Biochemist: The target is a YugN family protein from Paenibacillus, with this sequence: MIIENSGLNGLKSELGYLDEAAEKAGFFRGQWEYTRATYDLKIEDSQSEDVYYLRVNTRAIEGKLENPHAVLIIEDVYIGLSTFPHGLDYETPIPKHVMDVANKGIQALYSALS

The starting nanobody, numbered sequentially along its chain, is: QVQLQESGGGLVQPGGSLRLSCAASGSISNIHAMGWYRQTPGNQRELVATIFRNGYIDYADSLKGRFTISRENAENTVYLQMNSLKPEDTAIYYCKYIILTSRAGLEDYWGQGTQVTVSS

Structural biologist: Every structure and binding effect we discuss is computed, not measured.

Biochemist: What does Leu100Phe, in the binder's CDR3, do?

Structural biologist: It scores below the starting design. Leu100 has no stable contact with the target, and with phenylalanine the complex cannot be placed reliably, so contacts offer no explanation. The starting design remains the current lead.

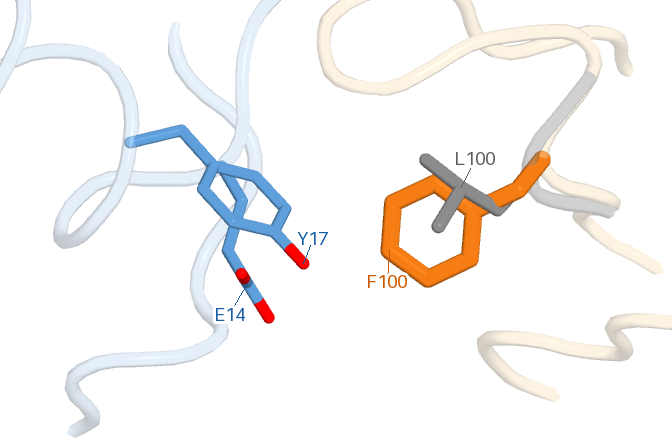
Leu100Phe near target Glu14 and Tyr17, with the old side chain gray, the new one orange and the target's residues blue. Dashes in these pictures mark polar contacts in a single prediction; the text counts only contacts that most of the models share.

Biochemist: And Gly105Leu, in the same loop?

Structural biologist: Predicted affinity increases greatly, making this the current lead. Glycine makes no lasting contact, whereas leucine rests against target Leu11 and Leu113. Binder Ser102 and Arg103 also gain hydrogen bonds to the target's backbone, though CDR2 loses links to target Asn67 and Lys64. Covering that hydrophobic patch probably anchors CDR3.

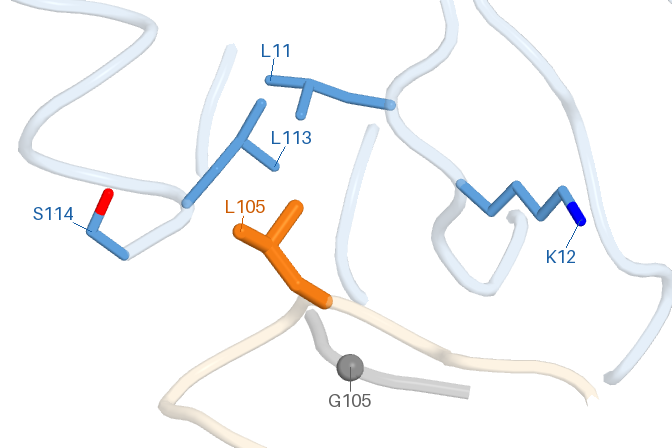
Gly105Leu with target Leu11, Lys12, Leu113 and Ser114.

Biochemist: How does Leu100Ile compare?

Structural biologist: It scores level with the current lead and is not kept. With Leu105 present, binder Leu100 now reaches target Tyr17. Isoleucine loses that contact, but small gains elsewhere, such as binder Leu105 meeting target Ser114, may compensate.

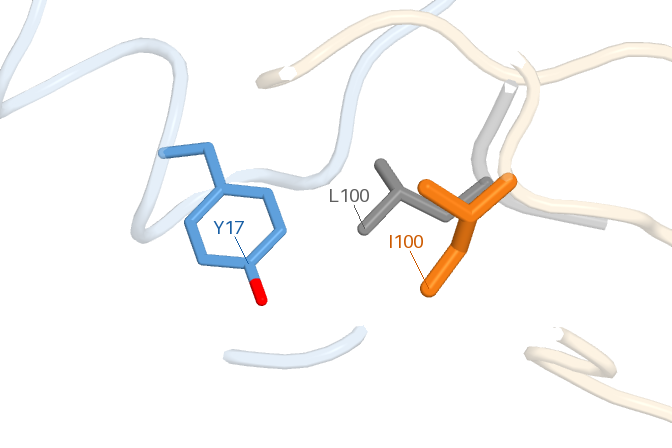
Leu100Ile with target Tyr17.

Biochemist: What about Leu106Ser, also in CDR3?

Structural biologist: That design is predicted to bind more weakly, so Leu106 stays. Leucine lies across target Lys12, Ser13, Glu14 and Val71, all in strands, and forms a backbone-to-backbone hydrogen bond with Lys12. Serine keeps the bond but loses the packing, which suggests that the side chain's nonpolar bulk matters.

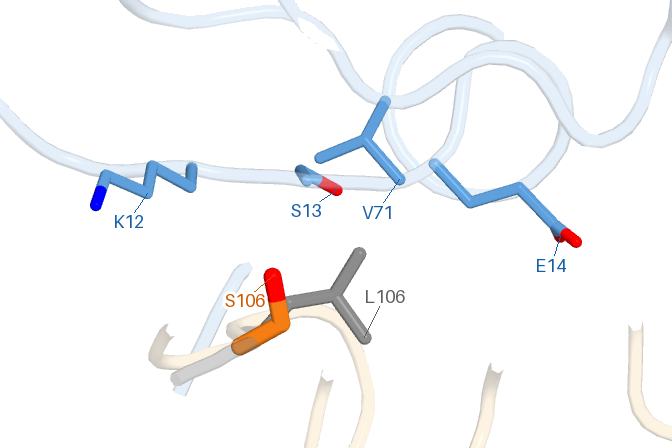
Leu106Ser with target Lys12, Ser13, Glu14 and Val71.

Biochemist: What happens with Phe52Thr, in CDR2?

Structural biologist: Predicted affinity decreases sharply, and the edit is dropped. The phenylalanine ring covers target Glu62, Gly63 and His69. The variant has no dependable binding position, but threonine is presumably too small to span that surface.

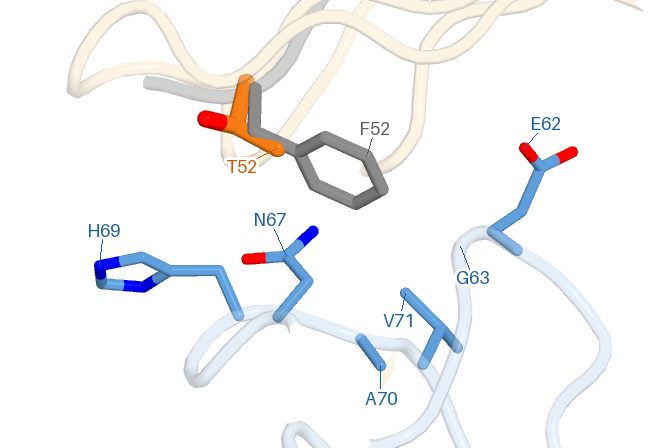
Phe52Thr laid onto the earlier design's pose, with target Glu62, Gly63, Asn67, His69, Ala70 and Val71.

Biochemist: And its neighbor, with Arg53Gln?

Structural biologist: Predicted affinity is essentially unchanged, and Arg53 stays. Arginine forms a salt bridge with target Glu14 and hydrogen bonds to Tyr17 and His69, while glutamine only grazes them. Such polar contacts may earn little more than it costs to strip water from them.

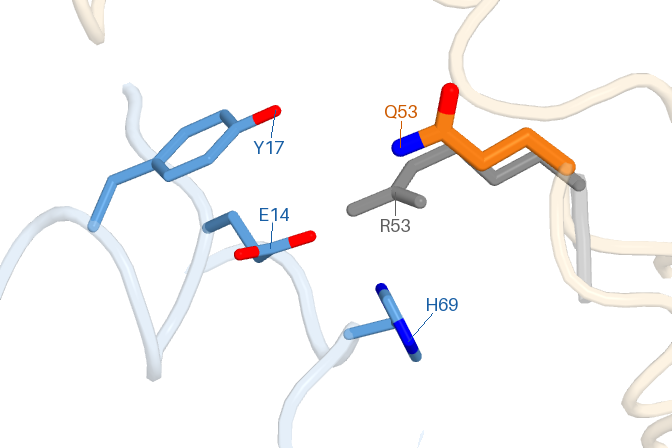
Arg53Gln with target Glu14, Tyr17 and His69.

Biochemist: How does Leu100Phe fare with Leu105 in place?

Structural biologist: It scores above the current lead and replaces it. Like leucine, phenylalanine sits against target Tyr17, and binder Asp108 gains contact with target Lys12. An aromatic ring may suit the tyrosine better. Since the same edit scores below the starting design when position 105 is glycine, I infer that Leu105 positions the loop so the ring can help.

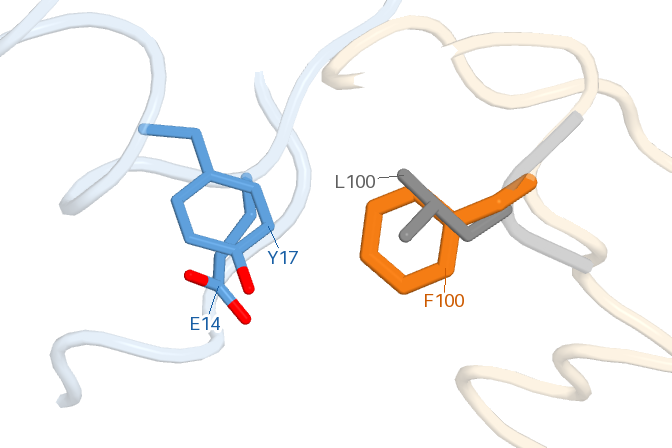
Leu100Phe with target Glu14 and Tyr17.

Biochemist: What about Asn54Tyr in CDR2 together with Arg103Thr in CDR3?

Structural biologist: The pair scores far below the current lead and is discarded. Tyr54 still touches target His69 but loses asparagine's hydrogen bond to it. Thr103 bonds to the backbone of target Ser114, which arginine only skims, and binder Asp108 leaves target Lys12. The lost His69 bond could matter, but the edits cannot be judged separately.

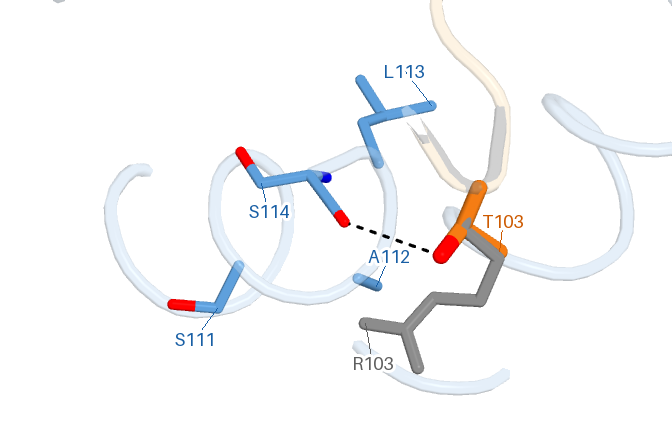
Arg103Thr with target Ser111, Ala112, Leu113 and Ser114.

Biochemist: And Arg103Thr paired with Leu105Pro?

Structural biologist: This design is predicted to bind far more weakly, so neither edit is kept. Its placement is too uncertain to read contacts from. Proline removes the leucine that covers target Leu11 and Leu113 and constrains the backbone, a plausible cause, though Thr103 may contribute.

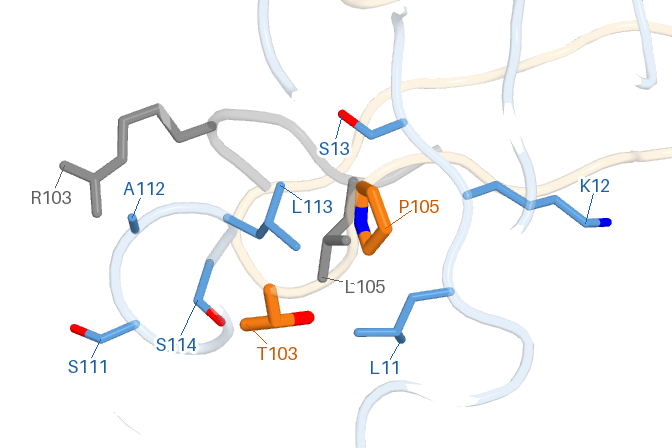
Leu105Pro and Arg103Thr laid onto the earlier design's pose, with target Leu11 to Ser13 and Ser111 to Ser114.

Biochemist: What does Ala104Leu do in CDR3?

Structural biologist: Predicted affinity decreases, and alanine stays. Ala104 nestles against target Tyr17 and Leu113, while its backbone hydrogen-bonds to Ser13 and Leu113. Leucine touches Leu11 and Leu113 but loses those bonds, and binder Phe100 comes off target Tyr17. The larger side chain seems to displace the loop.

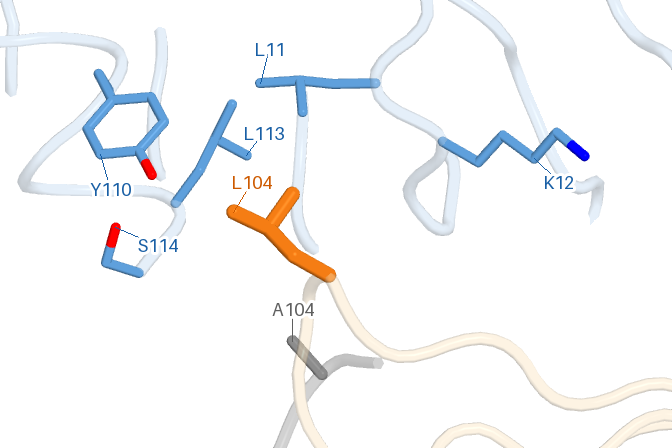
Ala104Leu, with the old binder laid onto the new pose, and target Leu11, Lys12, Tyr110, Leu113 and Ser114.

Biochemist: How about Phe52Arg with Arg103Gly?

Structural biologist: Together they score far below the current lead and are set aside. No reliable arrangement emerges for the complex. Arg103 has only glancing contacts to lose, so I suspect the removal of the ring from target Glu62 and His69, although glycine could also loosen CDR3.

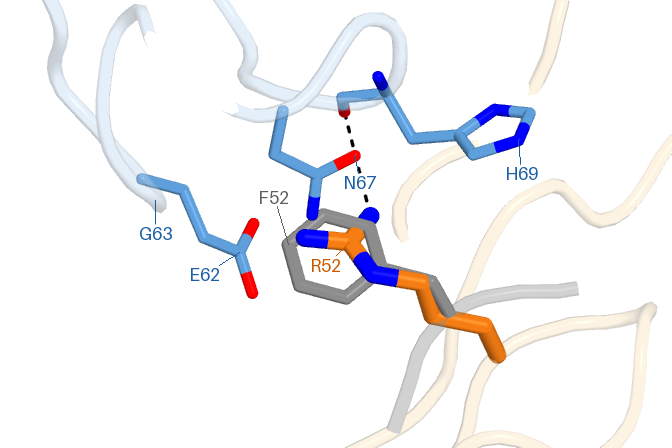
Phe52Arg with target Glu62, Gly63, Asn67 and His69.

Biochemist: And Ser102Asn, in CDR3?

Structural biologist: It is predicted to bind about as tightly as the current lead, which stands. Asparagine keeps serine's contact with target Ser114 but loses its hydrogen bond to the Leu113 backbone. That bond appears dispensable here.

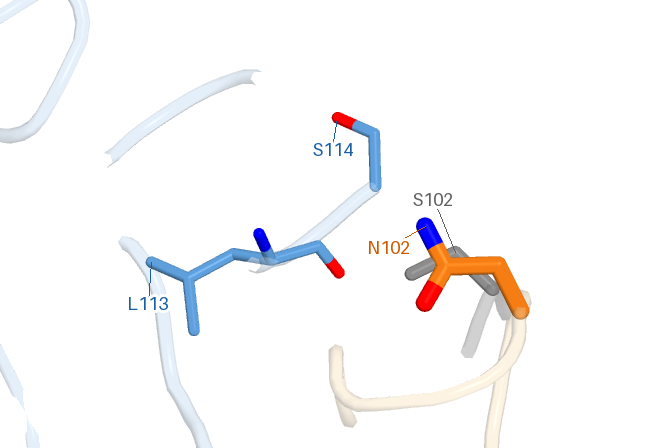
Ser102Asn with target Leu113 and Ser114.

Biochemist: What comes of Leu105Asp?

Structural biologist: The design scores below the current lead, so leucine stays. Aspartate abandons target Leu11 and Leu113 and only brushes Lys12. Farther away, contacts shift, with binder Ile98 leaving target Val71. As with glycine, the hydrophobic patch goes uncovered, and a charged group is probably a poor partner for it.

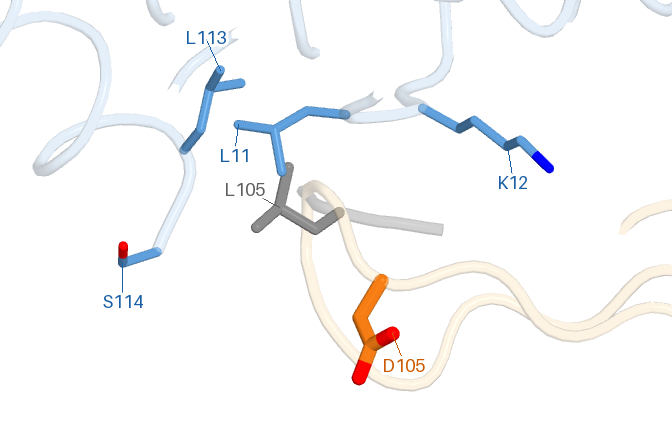
Leu105Asp with target Leu11, Lys12, Leu113 and Ser114.

Biochemist: What about His32Asn in CDR1 with Arg103His?

Structural biologist: This pair is predicted to bind more tightly and becomes the current lead. Asn32 keeps histidine's hydrogen bond to the backbone of target His69 and adds one to Glu14. His103, like arginine, makes only faint contact. Binder Arg53 also settles against target His69, and binder Phe100 against target Glu14. The amide's new bond is an attractive explanation, but neither edit is tested alone.

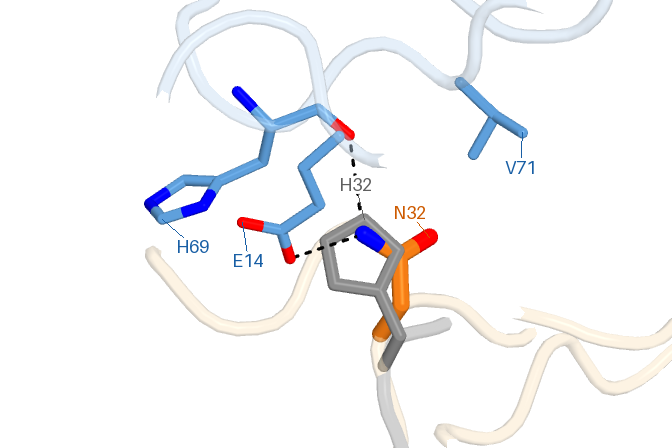
His32Asn with target Glu14, His69 and Val71.

Biochemist: How does Leu106Lys do?

Structural biologist: Predicted affinity decreases steeply, and Leu106 is retained. Lysine still touches target Lys12 and Val71, but loses contact with Ser13 and Glu14, along with the backbone bond to Lys12. Binder Thr50 also loses its hydrogen bond to target Glu62. Like serine, lysine seems unable to reproduce leucine's fit, and its positive charge beside target Lys12 may add a penalty.

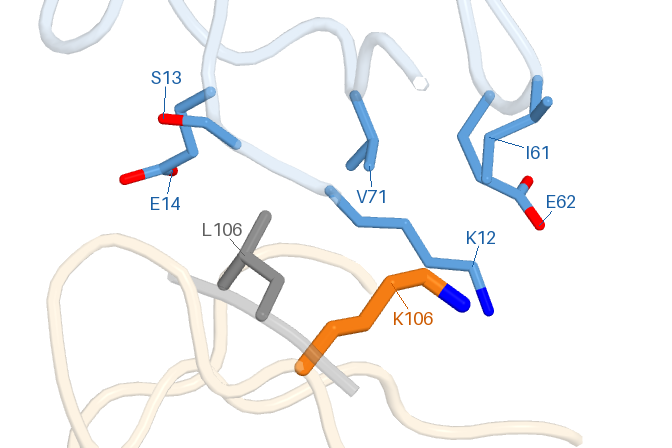
Leu106Lys with target Lys12, Ser13, Glu14, Ile61, Glu62 and Val71.

Biochemist: And Phe52Leu?

Structural biologist: It is predicted to bind more weakly, so phenylalanine stays. Leucine reaches target His69 but not Glu62 or Gly63, and binder Tyr37 and Thr50 no longer press against Glu62. Taken with the threonine result, this suggests the site needs a broad, flat side chain, beyond simple hydrophobicity.

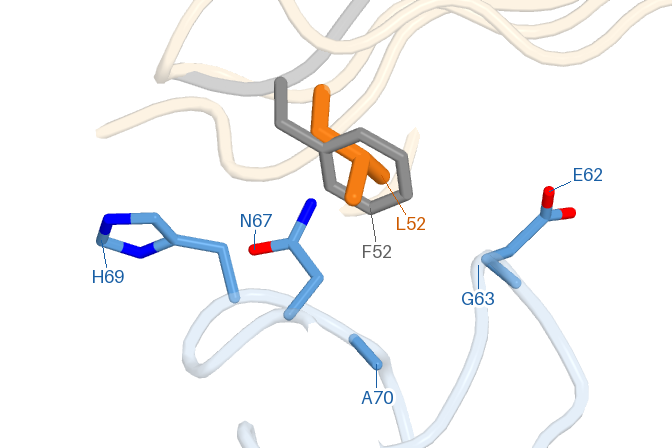
Phe52Leu with target Glu62, Gly63, Asn67, His69 and Ala70.

Biochemist: What do Ala33Ser in CDR1 and Ser102Thr do together?

Structural biologist: Predicted affinity increases, and both pass into the current lead. Ser33 just reaches target Glu62, where alanine has no steady contact. Thr102 keeps serine's contacts with target Leu113 and Ser114. Binder His103 now leans on Leu113 and hydrogen-bonds to the backbone of target Ala112 and Ser114, though binder Ala104 loses its backbone bond to Leu113. Branched threonine might steady the loop, but the credit belongs to the pair.

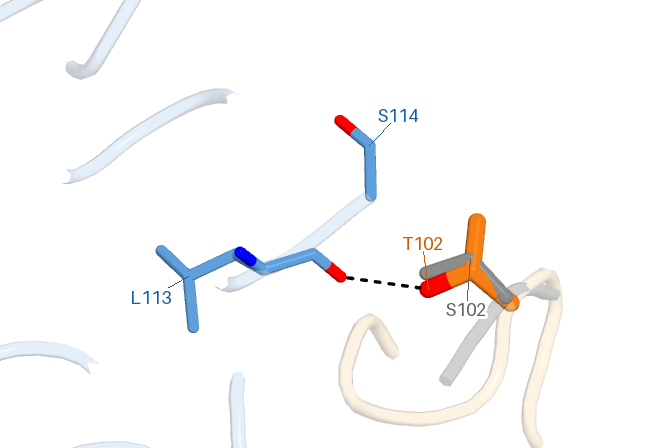
Ser102Thr with target Leu113 and Ser114.

Biochemist: What is the effect of Asn32Asp?

Structural biologist: It scores far below the current lead and is not adopted. Asparagine hydrogen-bonds to target Glu14 and the His69 backbone. Aspartate is almost the same shape, but lacks the amide's hydrogen-bond donor, loses these bonds and sets a negative charge beside Glu14. Repulsion probably compounds the loss.

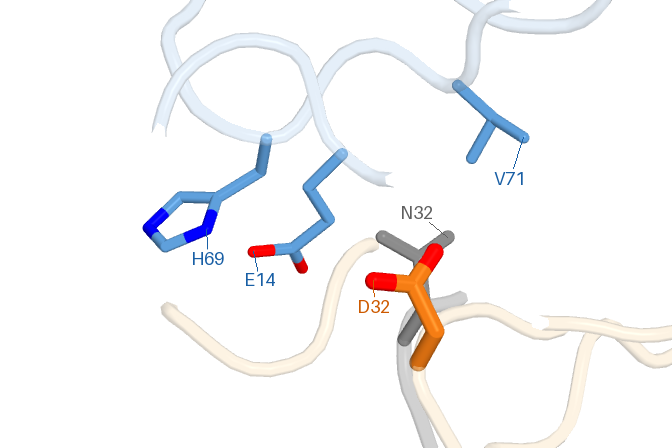
Asn32Asp with target Glu14, His69 and Val71.

Biochemist: And Ile98Glu, in CDR3?

Structural biologist: The design is predicted to bind much more weakly, so Ile98 stays. Isoleucine fits against target Glu62 and Val71. The variant's position is unresolved, but glutamate would presumably replace that nonpolar contact with a charge repelled by Glu62.

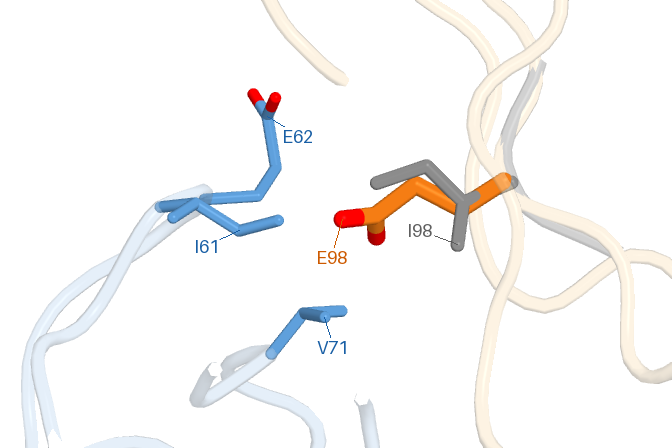
Ile98Glu laid onto the earlier design's pose, with target Ile61, Glu62 and Val71.

Biochemist: Which design is best overall?

Structural biologist: The one combining His32Asn, Ala33Ser, Leu100Phe, Ser102Thr, Arg103His and Gly105Leu. It scores far above the start, with a confidently predicted interface. Its sequence is: QVQLQESGGGLVQPGGSLRLSCAASGSISNINSMGWYRQTPGNQRELVATIFRNGYIDYADSLKGRFTISRENAENTVYLQMNSLKPEDTAIYYCKYIIFTTHALLEDYWGQGTQVTVSS

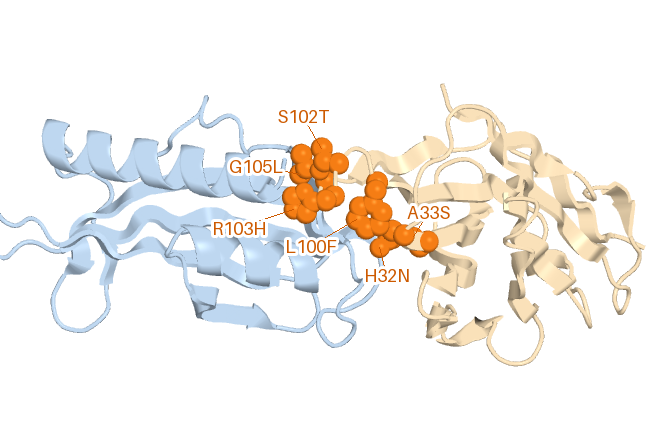
The whole final complex, with the target pale blue, the binder pale orange and the side chains that differ from the start as orange spheres.

Biochemist: So what does this target want from a binder?

Structural biologist: The predictions favor a closely fitting, largely hydrophobic CDR3. That means leucine at 105 on target Leu11 and Leu113, leucine at 106 along the Lys12 strand and Val71, and isoleucine at 98 against Glu62 and Val71. With Leu105 present, they prefer phenylalanine at 100 beside target Tyr17. A small alanine at 104 appears to keep the loop close, while binder Thr102 and His103 bond to the backbone at the end of the target sequence.

Outside CDR3, they favor phenylalanine at 52 across target Glu62, Gly63 and His69, and a neutral hydrogen-bond donor such as asparagine at 32, facing Glu14. Binder Tyr37, Thr50 and Lys96 give target Glu62 polar partners, though none is tested by an edit. Binder positions 53 and 102 tolerate some polar substitution.

The predictions argue against acidic side chains at 32 and 98, near the target's glutamates, against small or charged replacements for the leucines at 105 and 106, against added bulk at 104, and against giving up the ring at 52.